Student: A methionine sits beside a tyrosine on a helix of our target, a concanavalin A-like lectin/glucanase from Dothideomycetes. The binder is a nanobody.

Target: MFLVLLFAIGVFAQSSHYLFGPSFGIRTYPGNNAIIESFETTLLPGAPTDPPQSRLAIWPGLDTSNGDLIQPIVVSSNELMYTSGCGNPGKGYWCVFASTLHNRGQITGKQAPLAGTEGVHILIKYNPSTKKYDQTVSINGKAVSTLSTSSGKANGFYMQTECQGSHKGVVNAHSYVNTTIILEKPEPGWGLRPTRIINATADKAVTADAGKTWFFKSINIKQSLAPNDYKSN

Starting design: QVQLQESGGGLVQPGGSLRLSCIASGRTSYISLMGWFRQVPGKERTFVSGINWYNGDTYYVNSVKGRFTISRDRAKNTVYLQMNSLKPEDTAVYYCAALAGRDFKTYWGQGTQVTVSS

Backbone model:
């Protein structure tokens, strides 16, 4: 309970809960008026840190106008309750689930194990009938986690590597392949102007419909060392 | 940030039933999962059952399937474990646990003793 207070023994672990590492994206900023209708990618996560450490998360996320972050998450952790939700799959496995960060809490779908050698398909799509974003997380062509949440309109995306400050070790290189983003309206040049590139590379985005649909063949996240290559926000 | 208070433990004969309750307080709007672990002296704490706080999906270790039922009341910030057909090997300290916040940190209750003995 003293994890949020400045007391001697727990202070540094409490005060530096989140460190942010390699990233790629096109995020919200003044003059970026794009609204994301559909976001689709396949994450090839590689193996998690071995042995497991405190939380390590890899996710594609959508910024929204109400401050929610729509973020299906691939997570490794040594927290007992955490791994139990994924059936304690053991060494070399991540836990994956649909998720929305709302008011500092996570609204989550069903949790499923993901081997580091597997890819996970992620689809986030605005449903105008319900006015919600629908998340579908699939492994080997089968949906393993879904979630529908009401958020503001999505106006940016980023791929992010994130850990707790006590996480130590190599975070393996990983990639997002076949990323397709459909905007509400055509926005010429949008996909060619990434606003976030931190230890990441990407193939040049292409569009065949004047900037309504943007395609990245590959977005590659470089290997990093936690916590040395990581910063607090 | 999240405080957990268990109740409902006690002494019961084999084949009997107990119902554990756990009330969460503090920043409870950030809870994503709740559940129960148990610990026998000299051994590590092991998973018993869990429930997804929003959609109600339940999880059980194989040794309790069909005998234990987890449920929640979100309005009361309370999780329950109905334990039926209790066996001596169910004897343990039962800990309520909550997974909460954007860092998915585990918070623990103080534990409640369950003893199954003739």
């Amino acid at each position: 309970m003293f994890l949020v207070l400045l007391f001697a023994i727990g202070v540094f672990a409490q005060s530096s809960h989140y460190l942010f590492g390699p990233s790629f994206g096109i995020r919200t900023y003044p003059g970026n008026n794009a609204i994301i209708e559909s976001f689709e990618t396949t994450l090839l996560p590689g193996a998690p840190t071995d042995p497991p450490q405190s939380r390590l998360a890899i996710w594609p996320g959508l910024d929204t106008s109400n401050g929610d972050l729509i973020q299906p998450i691939v997570v490794s952790s040594n927290e007992l309750m955490y791994t139990s939700g994924c059936g304690n799959p053991g060494k070399g496995y991540w836990c994956v689930f649909a998720s929305t960060l709302h008011n500092r809490g996570q609204i989550t779908g069903k949790q499923a194990p993901l081997a580091g050698t597997e890819g996970v398909h992620i689809l986030i799509k605005y449903n105008p009938s319900t006015k919600k974003y629908d998340q579908t997380v699939s492994i080997n062509g089968k949906a393993v986690s879904t979630l529908s949440t009401s958020s503001g309109k999505a106006n940016g995306f980023y791929m992010q590597t994130e850990c707790q400050g006590s996480h130590k070790g190599v975070v393996n290189a990983h990639s997002y392949v076949n990323t397709t983003i459909i905007l509400e309206k055509p926005e010429p040049g949008w996909g060619l102007r990434p606003t976030r590139i931190i230890n990441a590379t990407a193939d040049k985005a292409v569009t065949a419909d004047a900037g309504k649909t943007w395609f990245f063949k590959s977005i590659n996240i470089k290997q990093s060392l936690a916590p040395n290559d990581y910063k607090s926000n | 940030q999240v405080q957990l208070q268990e109740s409902g433990g006690g002494l019961v004969q084999p084949g009997g039933s107990l119902r554990l309750s756990c009330i969460a307080s503090g920043r409870t709007s950030y809870i994503s999962l709740m559940g129960w672990f148990r610990q026998v002296p000299g051994k590590e704490r092991t998973f018993v059952s869990g429930i997804n706080w929003y959609n109600g999906d339940t999880y059980y270790v194989n040794s309790v399937k069909g005998r234990f039922t987890i449920s929640r009341d979100r309005a009361k910030n309370t999780v329950y474990l109905q334990m039926n057909s209790l066996k001596p090997e169910d004897t343990a300290v039962y800990y309520c646990a909550a997974l909460a916040g954007r860092d998915f940190k585990t918070y623990w209750g103080q534990g409640t003793q369950v003893t199954v003995s003739s």

How are edits judged?

Tutor: Every structure and every effect on binding here is computed, not measured. Numbering runs sequentially along each chain, without an antibody scheme. Each trial edits the working design, meaning the best so far, and is compared with it.

Student: The first trial is p.Asn55Gly, in CDR2. What does the asparagine touch?

Tutor: We cannot say, because the starting design has no reliable placement on the target. The edit is expected to help, and it enters the working design. Gly55 makes no consistent contact, so contacts do not explain the gain. Perhaps glycine lets the loop turn more easily.

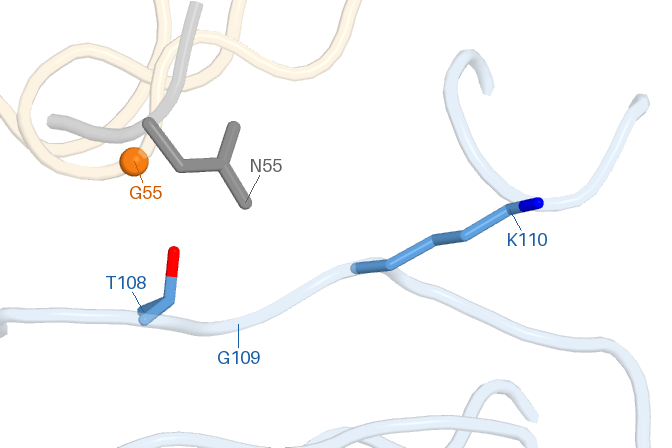
The p.Asn55Gly site, with the old side chain gray, the new residue orange, and target Thr108, Gly109 and Lys110 blue. Here and below, any dashes link polar atoms that lie close in one sampled model; only those that persist from model to model count as bonds in the text.

Student: In CDR3, Gly101 only grazes target Arg104. What about p.Gly101Arg?

Tutor: Computed binding goes down sharply, and glycine stays. The variant has no dependable pose. The loop may need glycine's small size or backbone freedom here, and a positive charge near the target's arginine could add to the trouble.

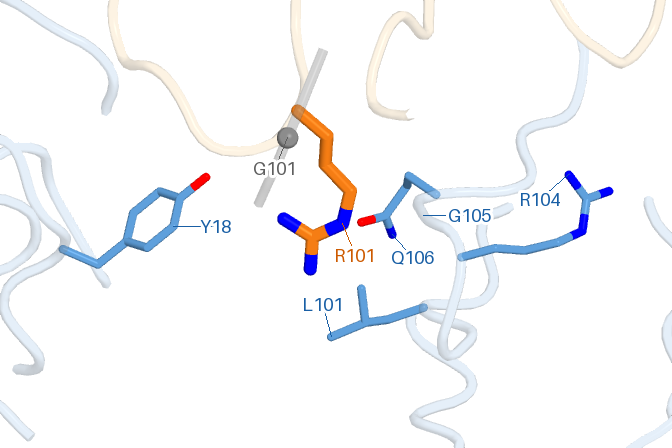
The p.Gly101Arg site with target Tyr18, Leu101, Arg104 and Gln106.

Student: Next is p.Tyr59Lys. This CDR2 tyrosine rests against target Gly85 and Lys110 and hydrogen-bonds to the backbone of Gln111.

Tutor: Predicted binding is essentially unchanged, so the working design keeps tyrosine. Lys59 retains only the Gly85 contact. Meanwhile, the CDR3 backbone trades hydrogen bonds to target Tyr18 for bonds to target Arg104 and Tyr82, which may offset the loss.

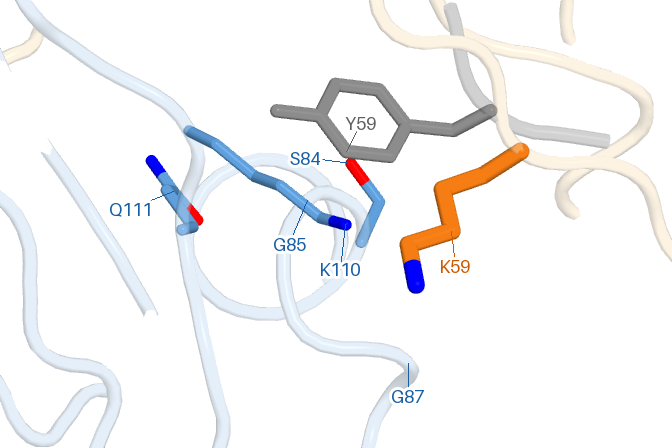
The p.Tyr59Lys edit beside target Gly85, Lys110 and Gln111.

Student: Asn52, also in CDR2, hydrogen-bonds to target Thr108 and to the backbone of Thr108 and Gly109. How does p.Asn52Gln fare?

Tutor: It gives a poorer predicted binder and is dropped. Gln52 keeps the Gly109 bond and leans on target Lys110, but the Thr108 bonds disappear, as does the bond from binder Tyr59 to target Gln111. The extra methylene probably carries the amide past its best position.

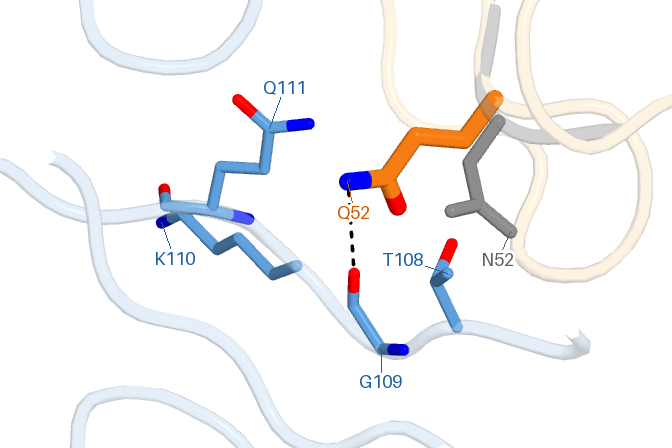
The p.Asn52Gln edit along target Thr108, Gly109, Lys110 and Gln111.

Student: In CDR1, Ser32 lightly contacts target Gln106 and Thr108. What does p.Ser32Asp do?

Tutor: It is strongly disfavored by the calculation, so serine remains. No trustworthy pose emerges to show why. A plausible cause is that a larger, charged group must shed water to lie against the target strand.

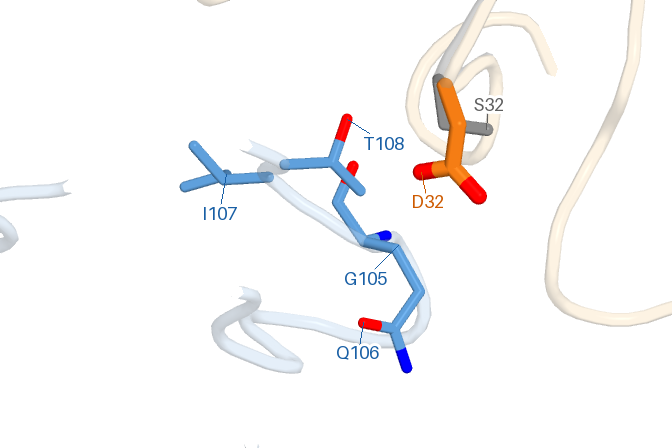
The p.Ser32Asp variant laid onto the earlier pose, near target Gln106, Ile107 and Thr108.

Student: And p.Met34Pro? That CDR1 methionine just brushes target Met81, the one on the helix.

Tutor: This is predicted to impair binding severely and is not kept. The binder can no longer be placed with confidence. With so little direct contact to lose, the likelier cause is structural: proline restricts the backbone and lacks an amide hydrogen, which could distort the base of the loop.

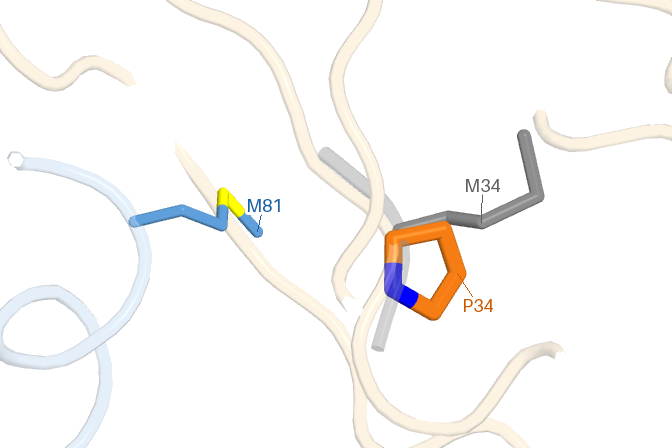
The p.Met34Pro site and target Met81.

Student: Asp103 in CDR3 lies against target Tyr18 and bonds to it through its own backbone. What happens with p.Asp103Tyr?

Tutor: Computed binding goes up greatly, and the edit joins the working design. Tyr103 presses against target Tyr18 and Phe20, while its backbone bonds to target Tyr82. Binder Arg102 leaves Tyr18 and makes backbone hydrogen bonds with target Arg104 and Gln106, and binder Ser32 bonds to the Gln106 backbone. A ring likely suits this aromatic patch better than a carboxylate, and may settle the loop against the target strand.

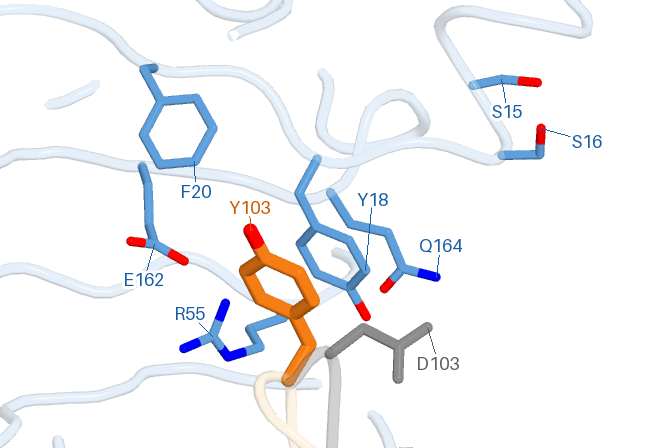
The p.Asp103Tyr edit among target Tyr18, Phe20, Arg55 and Glu162.

Student: Further along CDR3, Thr106 hydrogen-bonds to target Glu79 and touches Met81. What of p.Thr106Trp?

Tutor: It is expected to hurt a great deal, so threonine is retained. There is no convincing pose for the variant. Tryptophan removes the hydroxyl that suits the glutamate, and is probably too bulky to fit beside the helix.

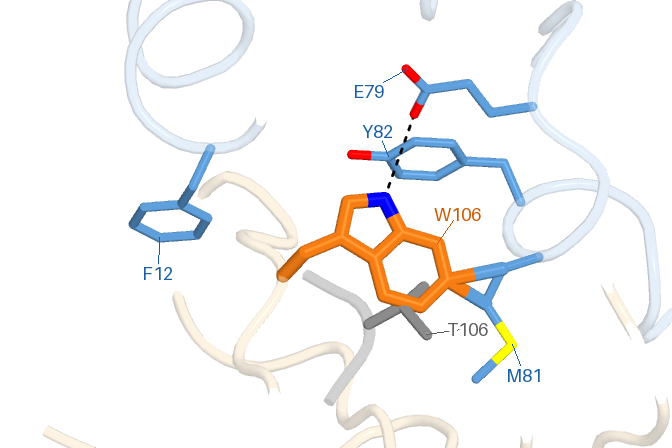
The p.Thr106Trp site with target Glu79, Met81 and Tyr82.

Student: Binder Gly101 now skims target Arg104, Gly105 and Gln106. How does p.Gly101Tyr compare?

Tutor: The variant is a far poorer predicted binder and is set aside. Tyr101 does find partners, bonding to target Arg55 and contacting Ile73, Tyr82 and Gln106. However, binder Arg102 loses its backbone bonds to target Arg104 and Gln106. Making room for a side chain seems to pull the loop off that strand, at a cost the new contacts cannot repay.

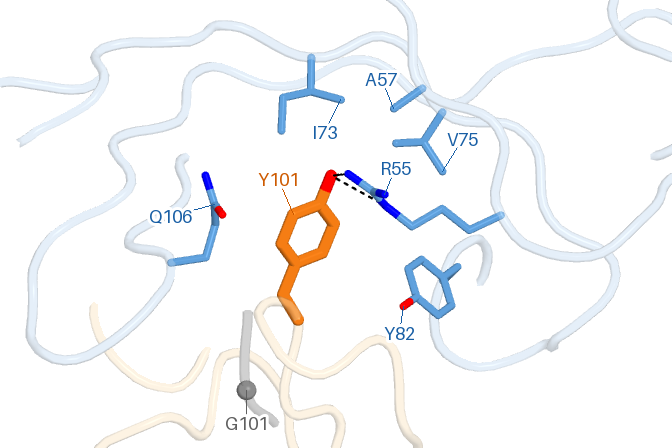
The p.Gly101Tyr edit, with the old binder laid onto the new pose, near target Arg55, Ile73, Tyr82 and Gln106.

Student: Phe104 in CDR3 nestles among target Ile73, Tyr82, Phe97, Gln106 and Thr108. What does p.Phe104Ile bring?

Tutor: Computed binding goes down steeply, and the edit is discarded. Ile104 still meets Tyr82 and Gln106 and adds a backbone bond to Tyr82, but loses Ile73, Phe97 and Thr108. Being hydrophobic is apparently not enough: a shorter side chain that branches near the backbone may leave this pocket underfilled.

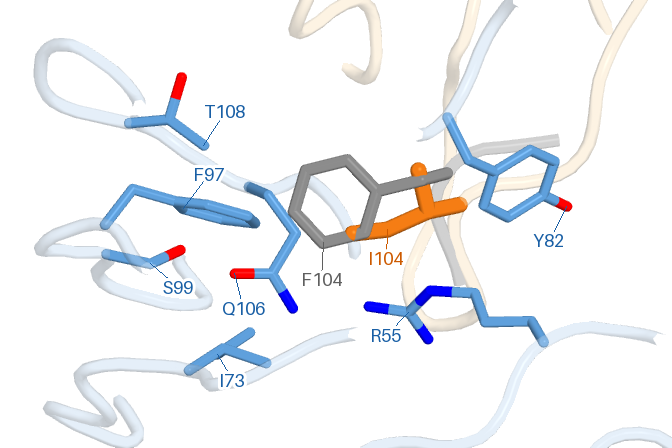
The p.Phe104Ile edit amid target Ile73, Tyr82, Phe97, Gln106 and Thr108.

Student: Then comes p.Leu99Phe, at a CDR3 leucine that sits against target Met81 and Tyr82.

Tutor: The calculation disfavors it heavily, and leucine stays. Phe99 touches Tyr82 but not Met81, and the binder shifts, losing the bond from its Ser32 to target Gln106 and the contact of its Arg102 with target Leu101. The broad ring may not fit against the helix without displacing the rest.

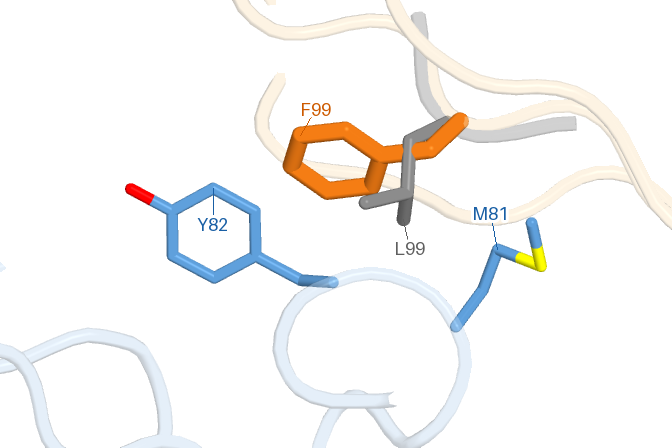
The p.Leu99Phe edit by target Met81 and Tyr82, with the old binder laid onto the new pose.

Student: What about p.Gly101Asn, at the glycine lying lightly along target Arg104, Gly105 and Gln106?

Tutor: It is predicted to impair binding greatly, so glycine remains. The variant finds no reliable pose. Charged, aromatic and small polar replacements all fare badly, which suggests that this position needs the absence of a side chain, or a backbone shape that glycine allows.

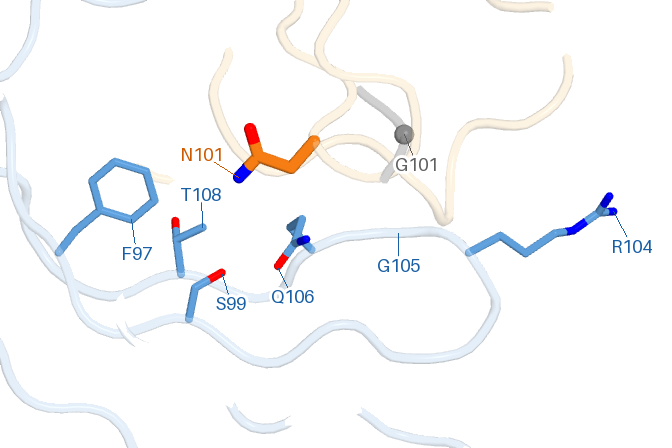
The p.Gly101Asn variant laid onto the earlier pose, near target Arg104, Gly105 and Gln106.

Student: Ala98 in CDR3 has marginal contact with target Met81. How does p.Ala98Lys turn out?

Tutor: It is expected to hurt and is left out. Lys98 is just as marginal against Met81, but binder Tyr30 loses target Arg104, and binder Tyr103 loses target Phe20. The local contact does not explain this, so the effect may be indirect, through loop shape.

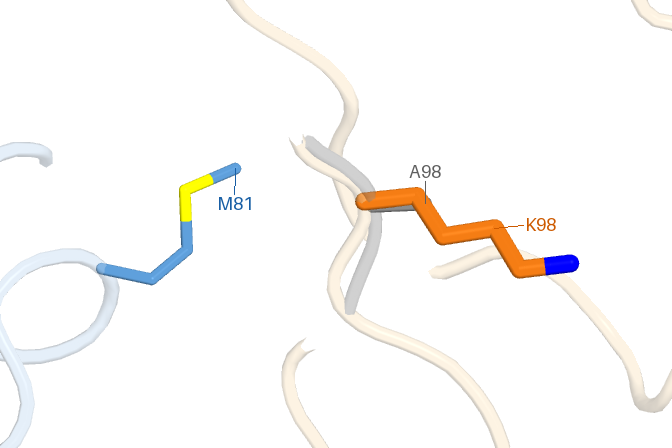
The p.Ala98Lys edit near target Met81.

Student: Binder Tyr103 contacts target Tyr18 and Phe20, with a backbone bond to Tyr82. What follows from p.Tyr103Asn?

Tutor: A much poorer predicted binder, so tyrosine is kept. Asn103 behaves like the original aspartate, touching Tyr18 and bonding to it through the backbone. Binder Ser32 and Arg102 lose their bonds to target Gln106. Since asparagine is neutral, tyrosine's advantage probably comes from its ring more than from removing a charge.

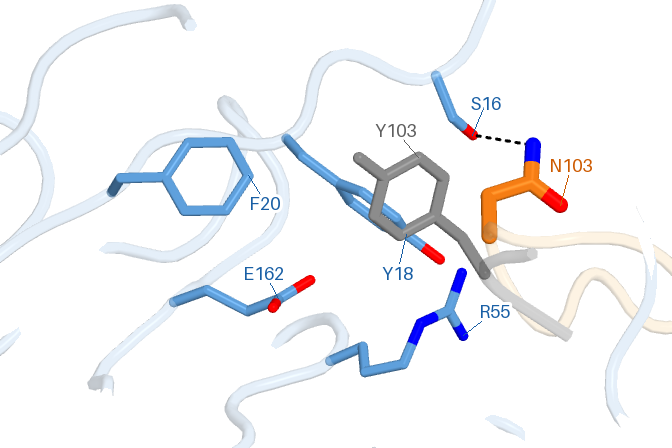
The p.Tyr103Asn edit with target Tyr18, Phe20 and Arg55.

Student: And p.Phe104Met, where the phenylalanine meets target Ile73, Tyr82, Phe97, Gln106 and Thr108?

Tutor: This is predicted to improve binding and goes into the working design. Met104 keeps those partners except Ile73 and gains a backbone bond to Tyr82, while the backbone of binder Tyr103 bonds to target Arg55. Isoleucine also makes the Tyr82 bond, so that alone cannot explain the gain. More likely, flexible methionine still reaches Phe97 and Thr108 while letting the loop settle.

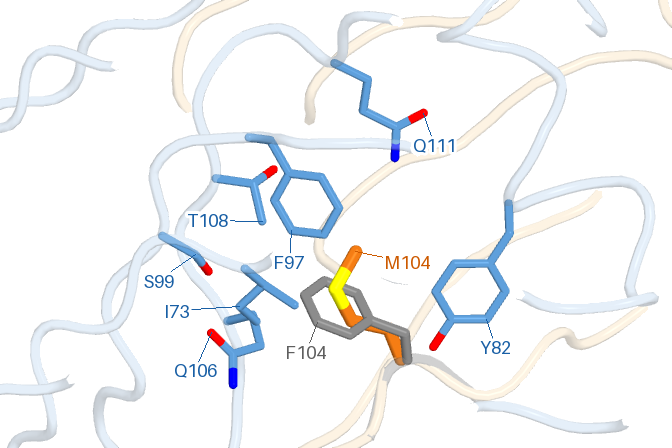
The p.Phe104Met edit amid target Tyr82, Phe97, Gln106 and Thr108.

Student: Which design comes out best overall?

Tutor: The one carrying p.Asn55Gly, p.Asp103Tyr and p.Phe104Met. It is a far better predicted binder than the start, with a confidently modelled interface.

Final design: QVQLQESGGGLVQPGGSLRLSCIASGRTSYISLMGWFRQVPGKERTFVSGINWYGGDTYYVNSVKGRFTISRDRAKNTVYLQMNSLKPEDTAVYYCAALAGRYMKTYWGQGTQVTVSS

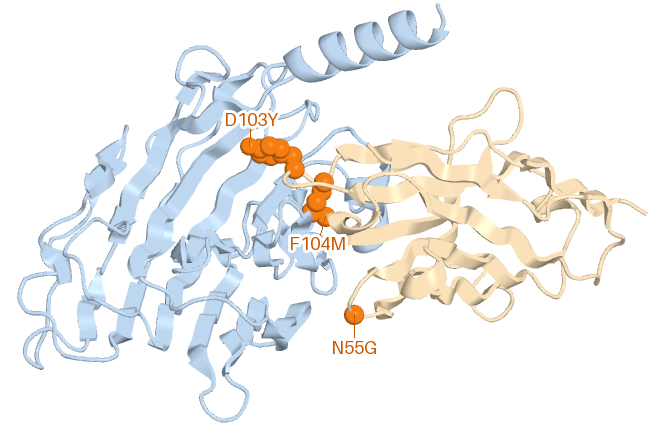
The whole final complex, with the target pale blue, the binder pale orange, and side chains that differ from the start as orange spheres.

Student: So what does this target want from a binder?

Tutor: The predictions favor a closely fitted CDR3. That means glycine at 101, the backbone of Arg102 bonded to target Arg104 and Gln106, an aromatic ring at 103 against target Tyr18, and a long, flexible hydrophobic side chain at 104 reaching target Tyr82, Phe97 and Thr108.

On the helix, target Met81 is surrounded by binder Leu33, Ala97, Leu99, Thr106 and framework Phe37, with the threonine also bonding to target Glu79. Along the target strand, the predictions favor short, neutral hydrogen-bonding groups, as in binder Ser32 and Asn52. Glycine is preferred to asparagine at binder position 55, while 59 tolerates lysine.

The binder changes they disfavor are a side chain at 101, large rings at 99 or 106, aspartate at 32, lysine at 98, proline at 34, a longer amide at 52, small polar groups at 103, and a short, branched side chain at 104.